# Antibody replacements against a Phytophthora protein

A glycine just beyond the end of a helix marks this binding site, offering bare backbone between a histidine and a glutamate. It belongs to the target, an ARS-binding protein 1 N-terminal domain-containing protein from Phytophthora parasitica.

Target sequence: MPASRLAKTMSEKKEVVTWIEQHGEAPARAATFFQNERGWKISAAQVCYWWKQRDAIKKTPVSNLRLKGAGASRA

Starting antibody Fv: VH: QVQLVQSGAEVKKPGSSVKVSCKASGGSFSDYPIHWVRQAPGQGLEYLGYILPGDGYTNYNEKFKGRVTITADKSTSTAYMELSSLRSEDTAVYYCARRRYEDQSYGEDYWGQGTMVTVSS VL: DVVMTQSPLSLPVTLGQPASISCRSSQSLLSLIGITYFYWFQQRPGQSPRRLIYKVSNRASGVPDRFSGSGSGTDFTLKISRVEAEDVGVYYCMQEVQLPYTFGQGTKLEIK

HC and LC denote the antibody's heavy and light chains, each numbered sequentially. All structures and binding effects here are predicted by computer, not measured experimentally. The starting design serves as the current lead until a mutant outscores it.

## 1. HC position 57

HC Tyr57, in CDR-H2, hydrogen-bonds to target Glu21 and rests against Glu21, Trp51 and Arg54. What does isoleucine in its place do?

Predicted affinity decreases. No reliable pose emerges, but a short, nonpolar side chain probably cannot reach this patch's polar partners.

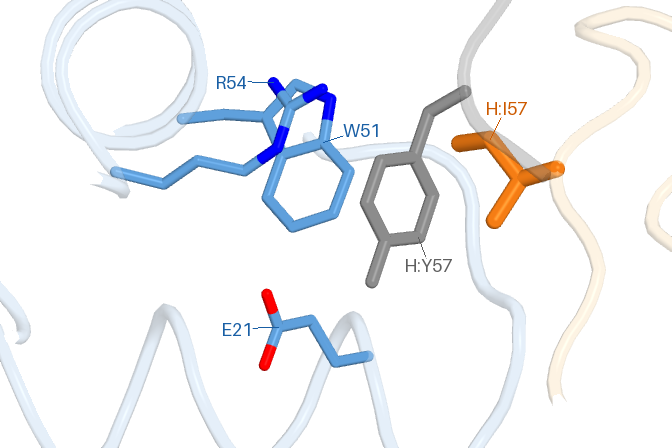
Isoleucine (orange) in place of HC Tyr57 (gray), with target Glu21, Trp51 and Arg54 (blue). Here and below, any dashes link polar atoms that lie close in one sampled model; the description keeps to bonds found in a majority of the models.

## 2. HC positions 57, 99, 101 and 102

This mutant has leucine in place of both HC Tyr57 and Arg99, glycine in place of HC Tyr101, and serine in place of HC Glu102. In CDR-H3, Arg99 bonds to target His23's backbone and pairs with Glu25, Tyr101 contacts target Glu25 and Arg29, and Glu102 has no steady partner. How does it fare?

It scores below the current lead. Its pose is uncertain, though lost polar contacts may contribute.

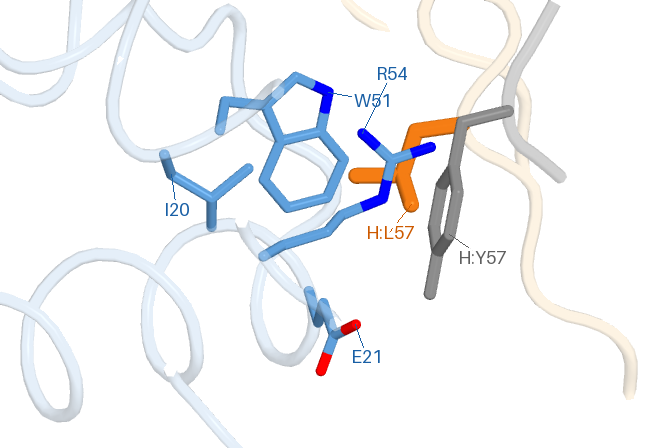
Leucine in place of HC Tyr57, overlaid on the lead's pose near target Glu21, Trp51 and Arg54.

## 3. HC 59 and 101, LC 37 and 98

HC Asn59 grazes target Glu21, HC Tyr101 bonds to target Arg29's backbone, LC Tyr37 bonds to target Trp19, and LC Gln98 brushes target Gln22. What follows from histidine, valine, histidine and serine in their respective places?

The combination is expected to hurt. Removing both tyrosines may cost packing and hydrogen bonds, but no dependable structure confirms this.

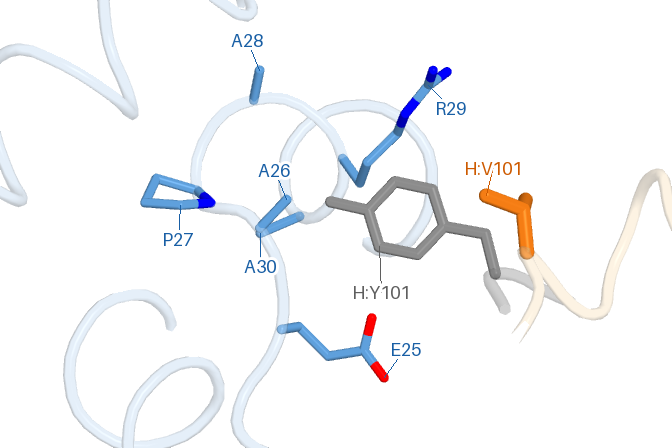
Valine in place of HC Tyr101, overlaid on the lead's pose near target Glu25 and Arg29.

## 4. HC 32, 52 and 57, LC 33

HC Tyr32 skims target Ala26, HC Leu52 and Tyr57 lean on target Trp51, and LC Ile33 meets target Phe33 and Arg38. What about phenylalanine, isoleucine, serine and valine in their respective places?

This is a poorer predicted binder, with no settled pose. Serine is the most drastic replacement, but its effect is not isolated.

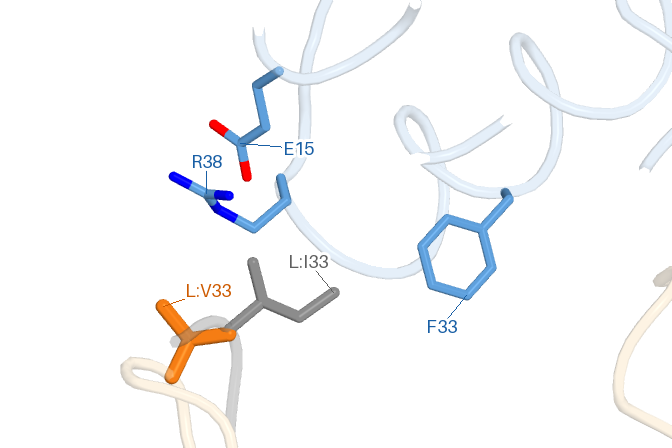
Valine in place of LC Ile33, overlaid on the lead's pose near target Glu15, Phe33 and Arg38.

## 5. HC position 106

HC Tyr106, in CDR-H3, makes no lasting target contact. Does glycine in its place matter?

Predicted affinity falls, and the pose is unresolved. Contacts do not explain this, though glycine may make the loop too flexible.

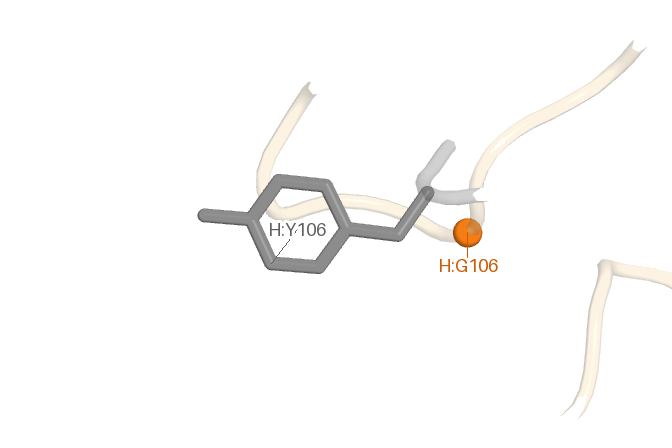
Glycine in place of HC Tyr106, overlaid on the lead's pose, with no target residue close enough to draw.

## 6. HC 35, 50 and 99, LC 37

HC His35, Tyr50 and Arg99 bond to the target backbone at Gly24, Glu21 and His23, while LC Tyr37 bonds to target Trp19. What happens with asparagine in place of His35 and Tyr50, tyrosine in place of Arg99, and threonine in place of Tyr37?

The mutant is expected to be a weaker binder. It cannot be placed confidently, perhaps because the hydrogen-bond network around the helix end is disrupted.

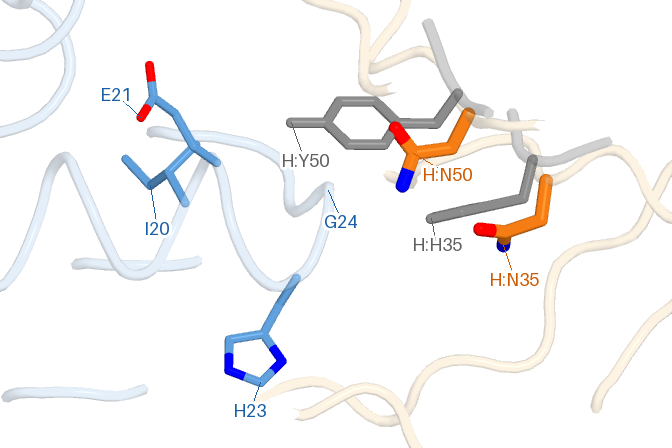
Asparagine in place of HC Tyr50 and His35, overlaid on the lead's pose near target Glu21, His23 and Gly24.

## 7. HC 33 and 102, LC 33 and 96

HC Pro33 lies against the target's Gly24–Ala26 loop, HC Glu102 lacks a steady contact, LC Ile33 touches target Phe33 and Arg38, and LC Glu96 grazes target Gln22 and His23. How do lysine, valine, asparagine and asparagine perform in their respective places?

Together they score below the current lead. The geometry is unclear, but polar residues may suit the two packing positions poorly.

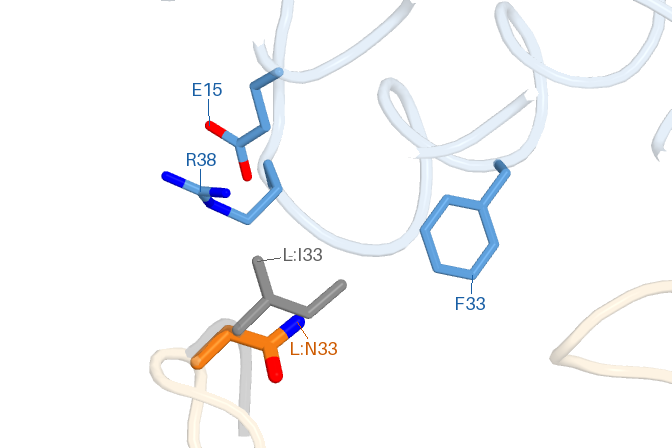
Asparagine in place of LC Ile33, overlaid on the lead's pose near target Glu15, Phe33 and Arg38.

## 8. HC 33, LC 37, 98 and 99

HC Pro33 meets the target's glycine loop, LC Tyr37 contacts target Trp19 and His23, and target Gln22 is brushed by LC Gln98 and covered by LC Leu99. What results from tyrosine, isoleucine, serine and aspartate in place of these antibody residues, respectively?

Predicted affinity decreases, with no trustworthy pose. Crowding of the loop by tyrosine is one possible cause among several.

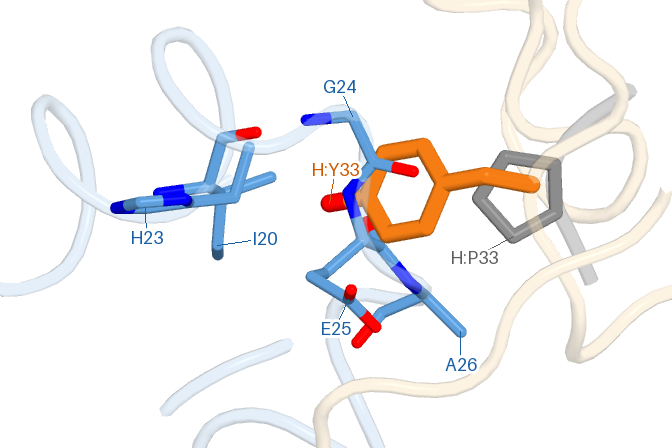
Tyrosine in place of HC Pro33, overlaid on the lead's pose near target Gly24, Glu25 and Ala26.

## 9. HC 35 and 99, LC 33 and 101

Here threonine stands in place of HC His35 and LC Tyr101, asparagine in place of HC Arg99, and tyrosine in place of LC Ile33. The isoleucine touches target Phe33 and Arg38, and the other originals bond to the target's Gln22–Gly24 backbone. What is the effect?

These replacements are expected to hurt. Lost backbone bonds or added bulk could be responsible, but the pose is too uncertain to tell.

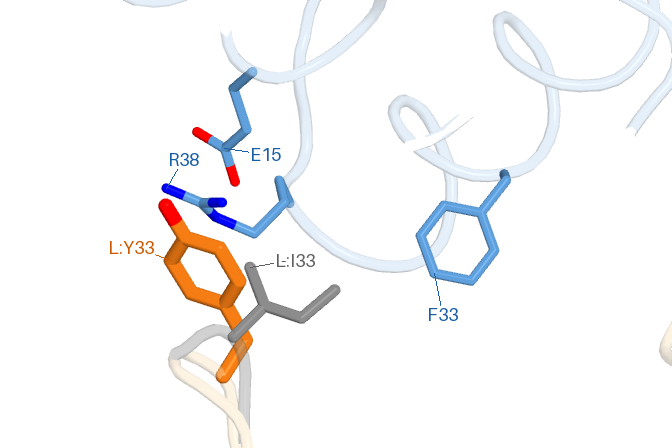
Tyrosine in place of LC Ile33, overlaid on the lead's pose near target Glu15, Phe33 and Arg38.

## 10. HC position 57

What does lysine do in place of HC Tyr57, whose ring contacts target Glu21, Trp51 and Arg54?

It gives a poorer predicted binder without a reliable pose. Positive charge near Glu21 apparently does not make up for losing a flat, hydrogen-bonding side chain.

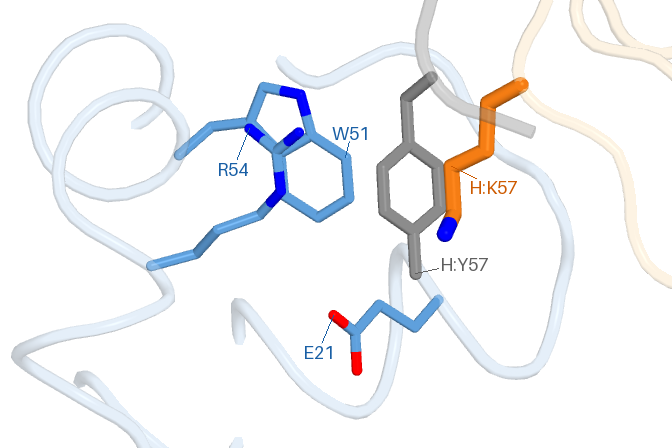
Lysine in place of HC Tyr57, with target Glu21, Trp51 and Arg54.

## 11. LC position 101

LC Tyr101, in CDR-L3, presses on target Gln22 and bonds to the backbone of Gln22 and His23. How does asparagine fare in its place?

Predicted affinity increases, and this mutant becomes the current lead. Asparagine only grazes Gln22, while LC Glu96 now packs against target His23. The smaller residue may let its neighbors settle closer, since its own contacts do not explain the gain.

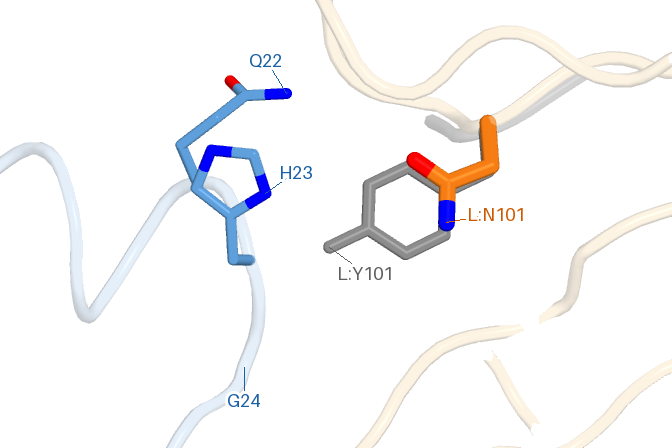
Asparagine in place of LC Tyr101, with target Gln22, His23 and Gly24.

## 12. LC position 99

In the current lead, LC Leu99 rests on target Gln22 and bonds to it through the leucine's backbone. What does asparagine in its place change?

The mutant scores below the lead. The backbone bond survives but the packing disappears, suggesting that leucine's nonpolar surface matters.

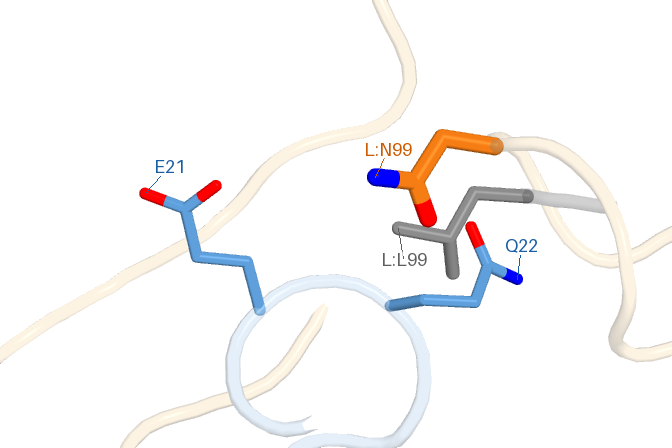
Asparagine in place of LC Leu99, with target Glu21 and Gln22.

## 13. HC 50, 57 and 102, LC 55

HC Tyr50 and Tyr57 hydrogen-bond to target Glu21, HC Glu102 has no steady partner, and LC Lys55 forms a salt bridge with target Glu37. What about leucine, phenylalanine, aspartate and glutamine in their respective places?

This is expected to be a far weaker binder. No pose is dependable, but removing both hydroxyls and the lysine's charge plausibly loosens separate parts of the interface.

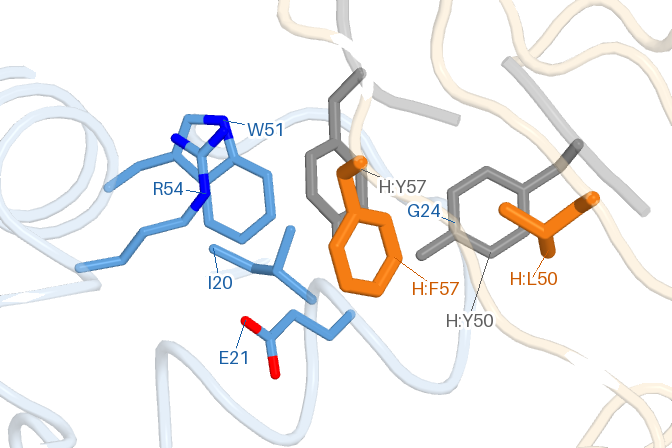
Phenylalanine in place of HC Tyr57 and leucine in place of HC Tyr50, with target Glu21, Gly24 and Trp51.

## 14. HC position 57

HC Tyr57 still touches target Glu21, Trp51 and Arg54. What happens with arginine in its place?

Predicted affinity increases greatly, making this the current lead. Arginine bonds to the backbone of target Ile20 and Glu25 and lies against Trp51. Its flat, hydrogen-donating guanidinium group may combine bonding and packing in a way that lysine, tried on the earlier lead, cannot.

The pose also shifts. HC His35 leaves target Gly24 for the backbone of His23, HC Leu52 takes over target Ala26 from HC Pro33, and LC Ser31 gains a bond to target Glu15.

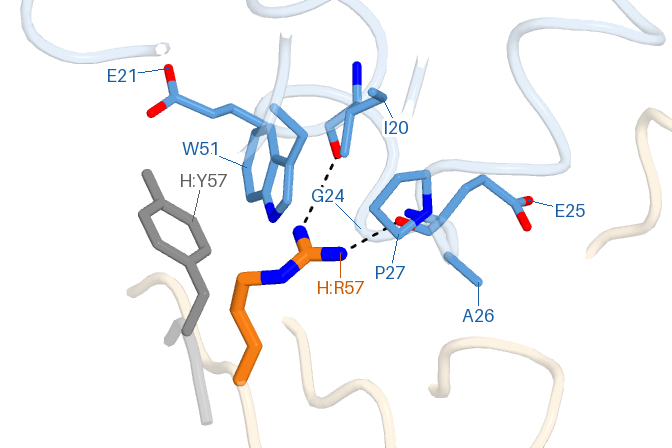
Arginine in place of HC Tyr57, with target Ile20, Glu21, Glu25 and Trp51.

## 15. HC position 104

HC Gln104, in CDR-H3, hydrogen-bonds to target Asn36. What does serine in its place do?

Predicted affinity is essentially unchanged, so the lead keeps glutamine. Serine also bonds to Asn36, suggesting that either length serves.

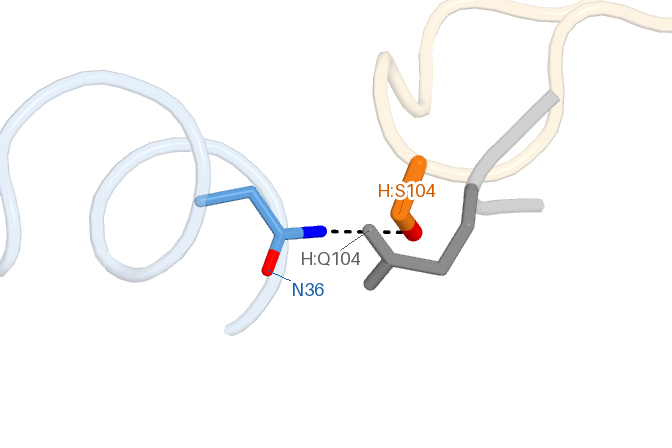
Serine in place of HC Gln104, with target Asn36.

## 16. HC 52, 99 and 101, LC 96

HC Leu52 now touches target Ala26, HC Arg99 only skims target His23 and Glu25, HC Tyr101 rests on Glu25, and LC Glu96 bonds and packs with His23. How do asparagine, proline, phenylalanine and serine fare in their respective places?

The mutant scores above the current lead and replaces it. HC Asn52 bonds to target Gly24's backbone, HC Pro99 grazes target Glu25, HC Phe101 meets target Arg29, and LC Ser96 keeps the His23 contacts. LC Val97 gains a backbone bond to target Gln22, while LC Leu99 and Asn101 lose the bonds they had there in the preceding lead, and HC His35 loses its bond to target His23. The new Gly24 bond may help, but no single replacement can be credited.

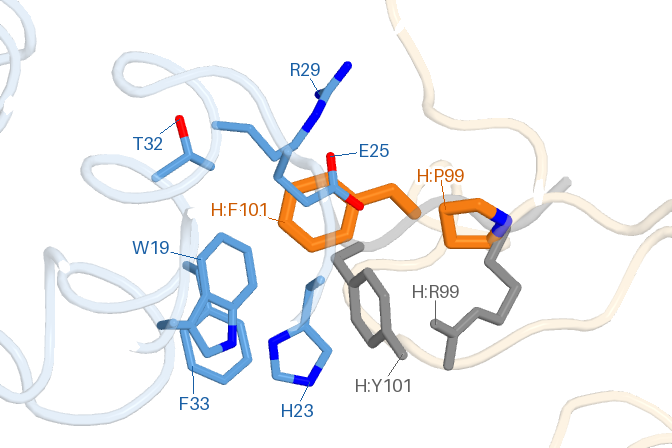
Phenylalanine in place of HC Tyr101 and proline in place of HC Arg99, with target His23, Glu25 and Arg29.

## What the predictions favor

The best design overall is mutant 16, a far better predicted binder than the start. It carries HC Asn52, Arg57, Pro99 and Phe101, with LC Ser96 and Asn101.

Final sequence: VH: QVQLVQSGAEVKKPGSSVKVSCKASGGSFSDYPIHWVRQAPGQGLEYLGYINPGDGRTNYNEKFKGRVTITADKSTSTAYMELSSLRSEDTAVYYCARPRFEDQSYGEDYWGQGTMVTVSS VL: DVVMTQSPLSLPVTLGQPASISCRSSQSLLSLIGITYFYWFQQRPGQSPRRLIYKVSNRASGVPDRFSGSGSGTDFTLKISRVEAEDVGVYYCMQSVQLPNTFGQGTKLEIK

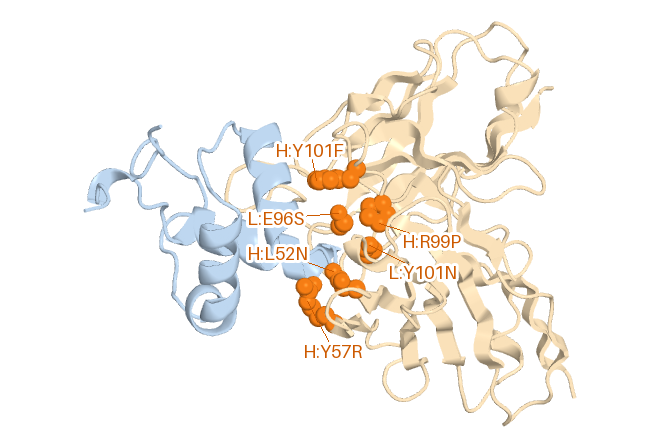
The final complex, with the target pale blue, the antibody pale orange, and side chains that differ from the start as orange spheres.

The predictions favor hydrogen-bond donors facing the target backbone from Ile20 to Glu25: above all HC Arg57, accompanied by HC Tyr50 and Asn52, with HC Pro33 packed alongside. Near target Gln22, they favor leucine at LC 99 and asparagine over tyrosine at LC 101.

In the final model, nonpolar LC Ile33 and Ile35 cover target Phe34 and Arg38, LC Ser31 and Tyr37 bond to target Glu15, and LC Lys55 pairs with target Glu37, although none was tested alone.

The predictions argue against isoleucine or lysine at HC 57, asparagine at LC 99, glycine in place of HC Tyr106 (which ends up against target Phe33), and stripping several well-formed polar contacts at once.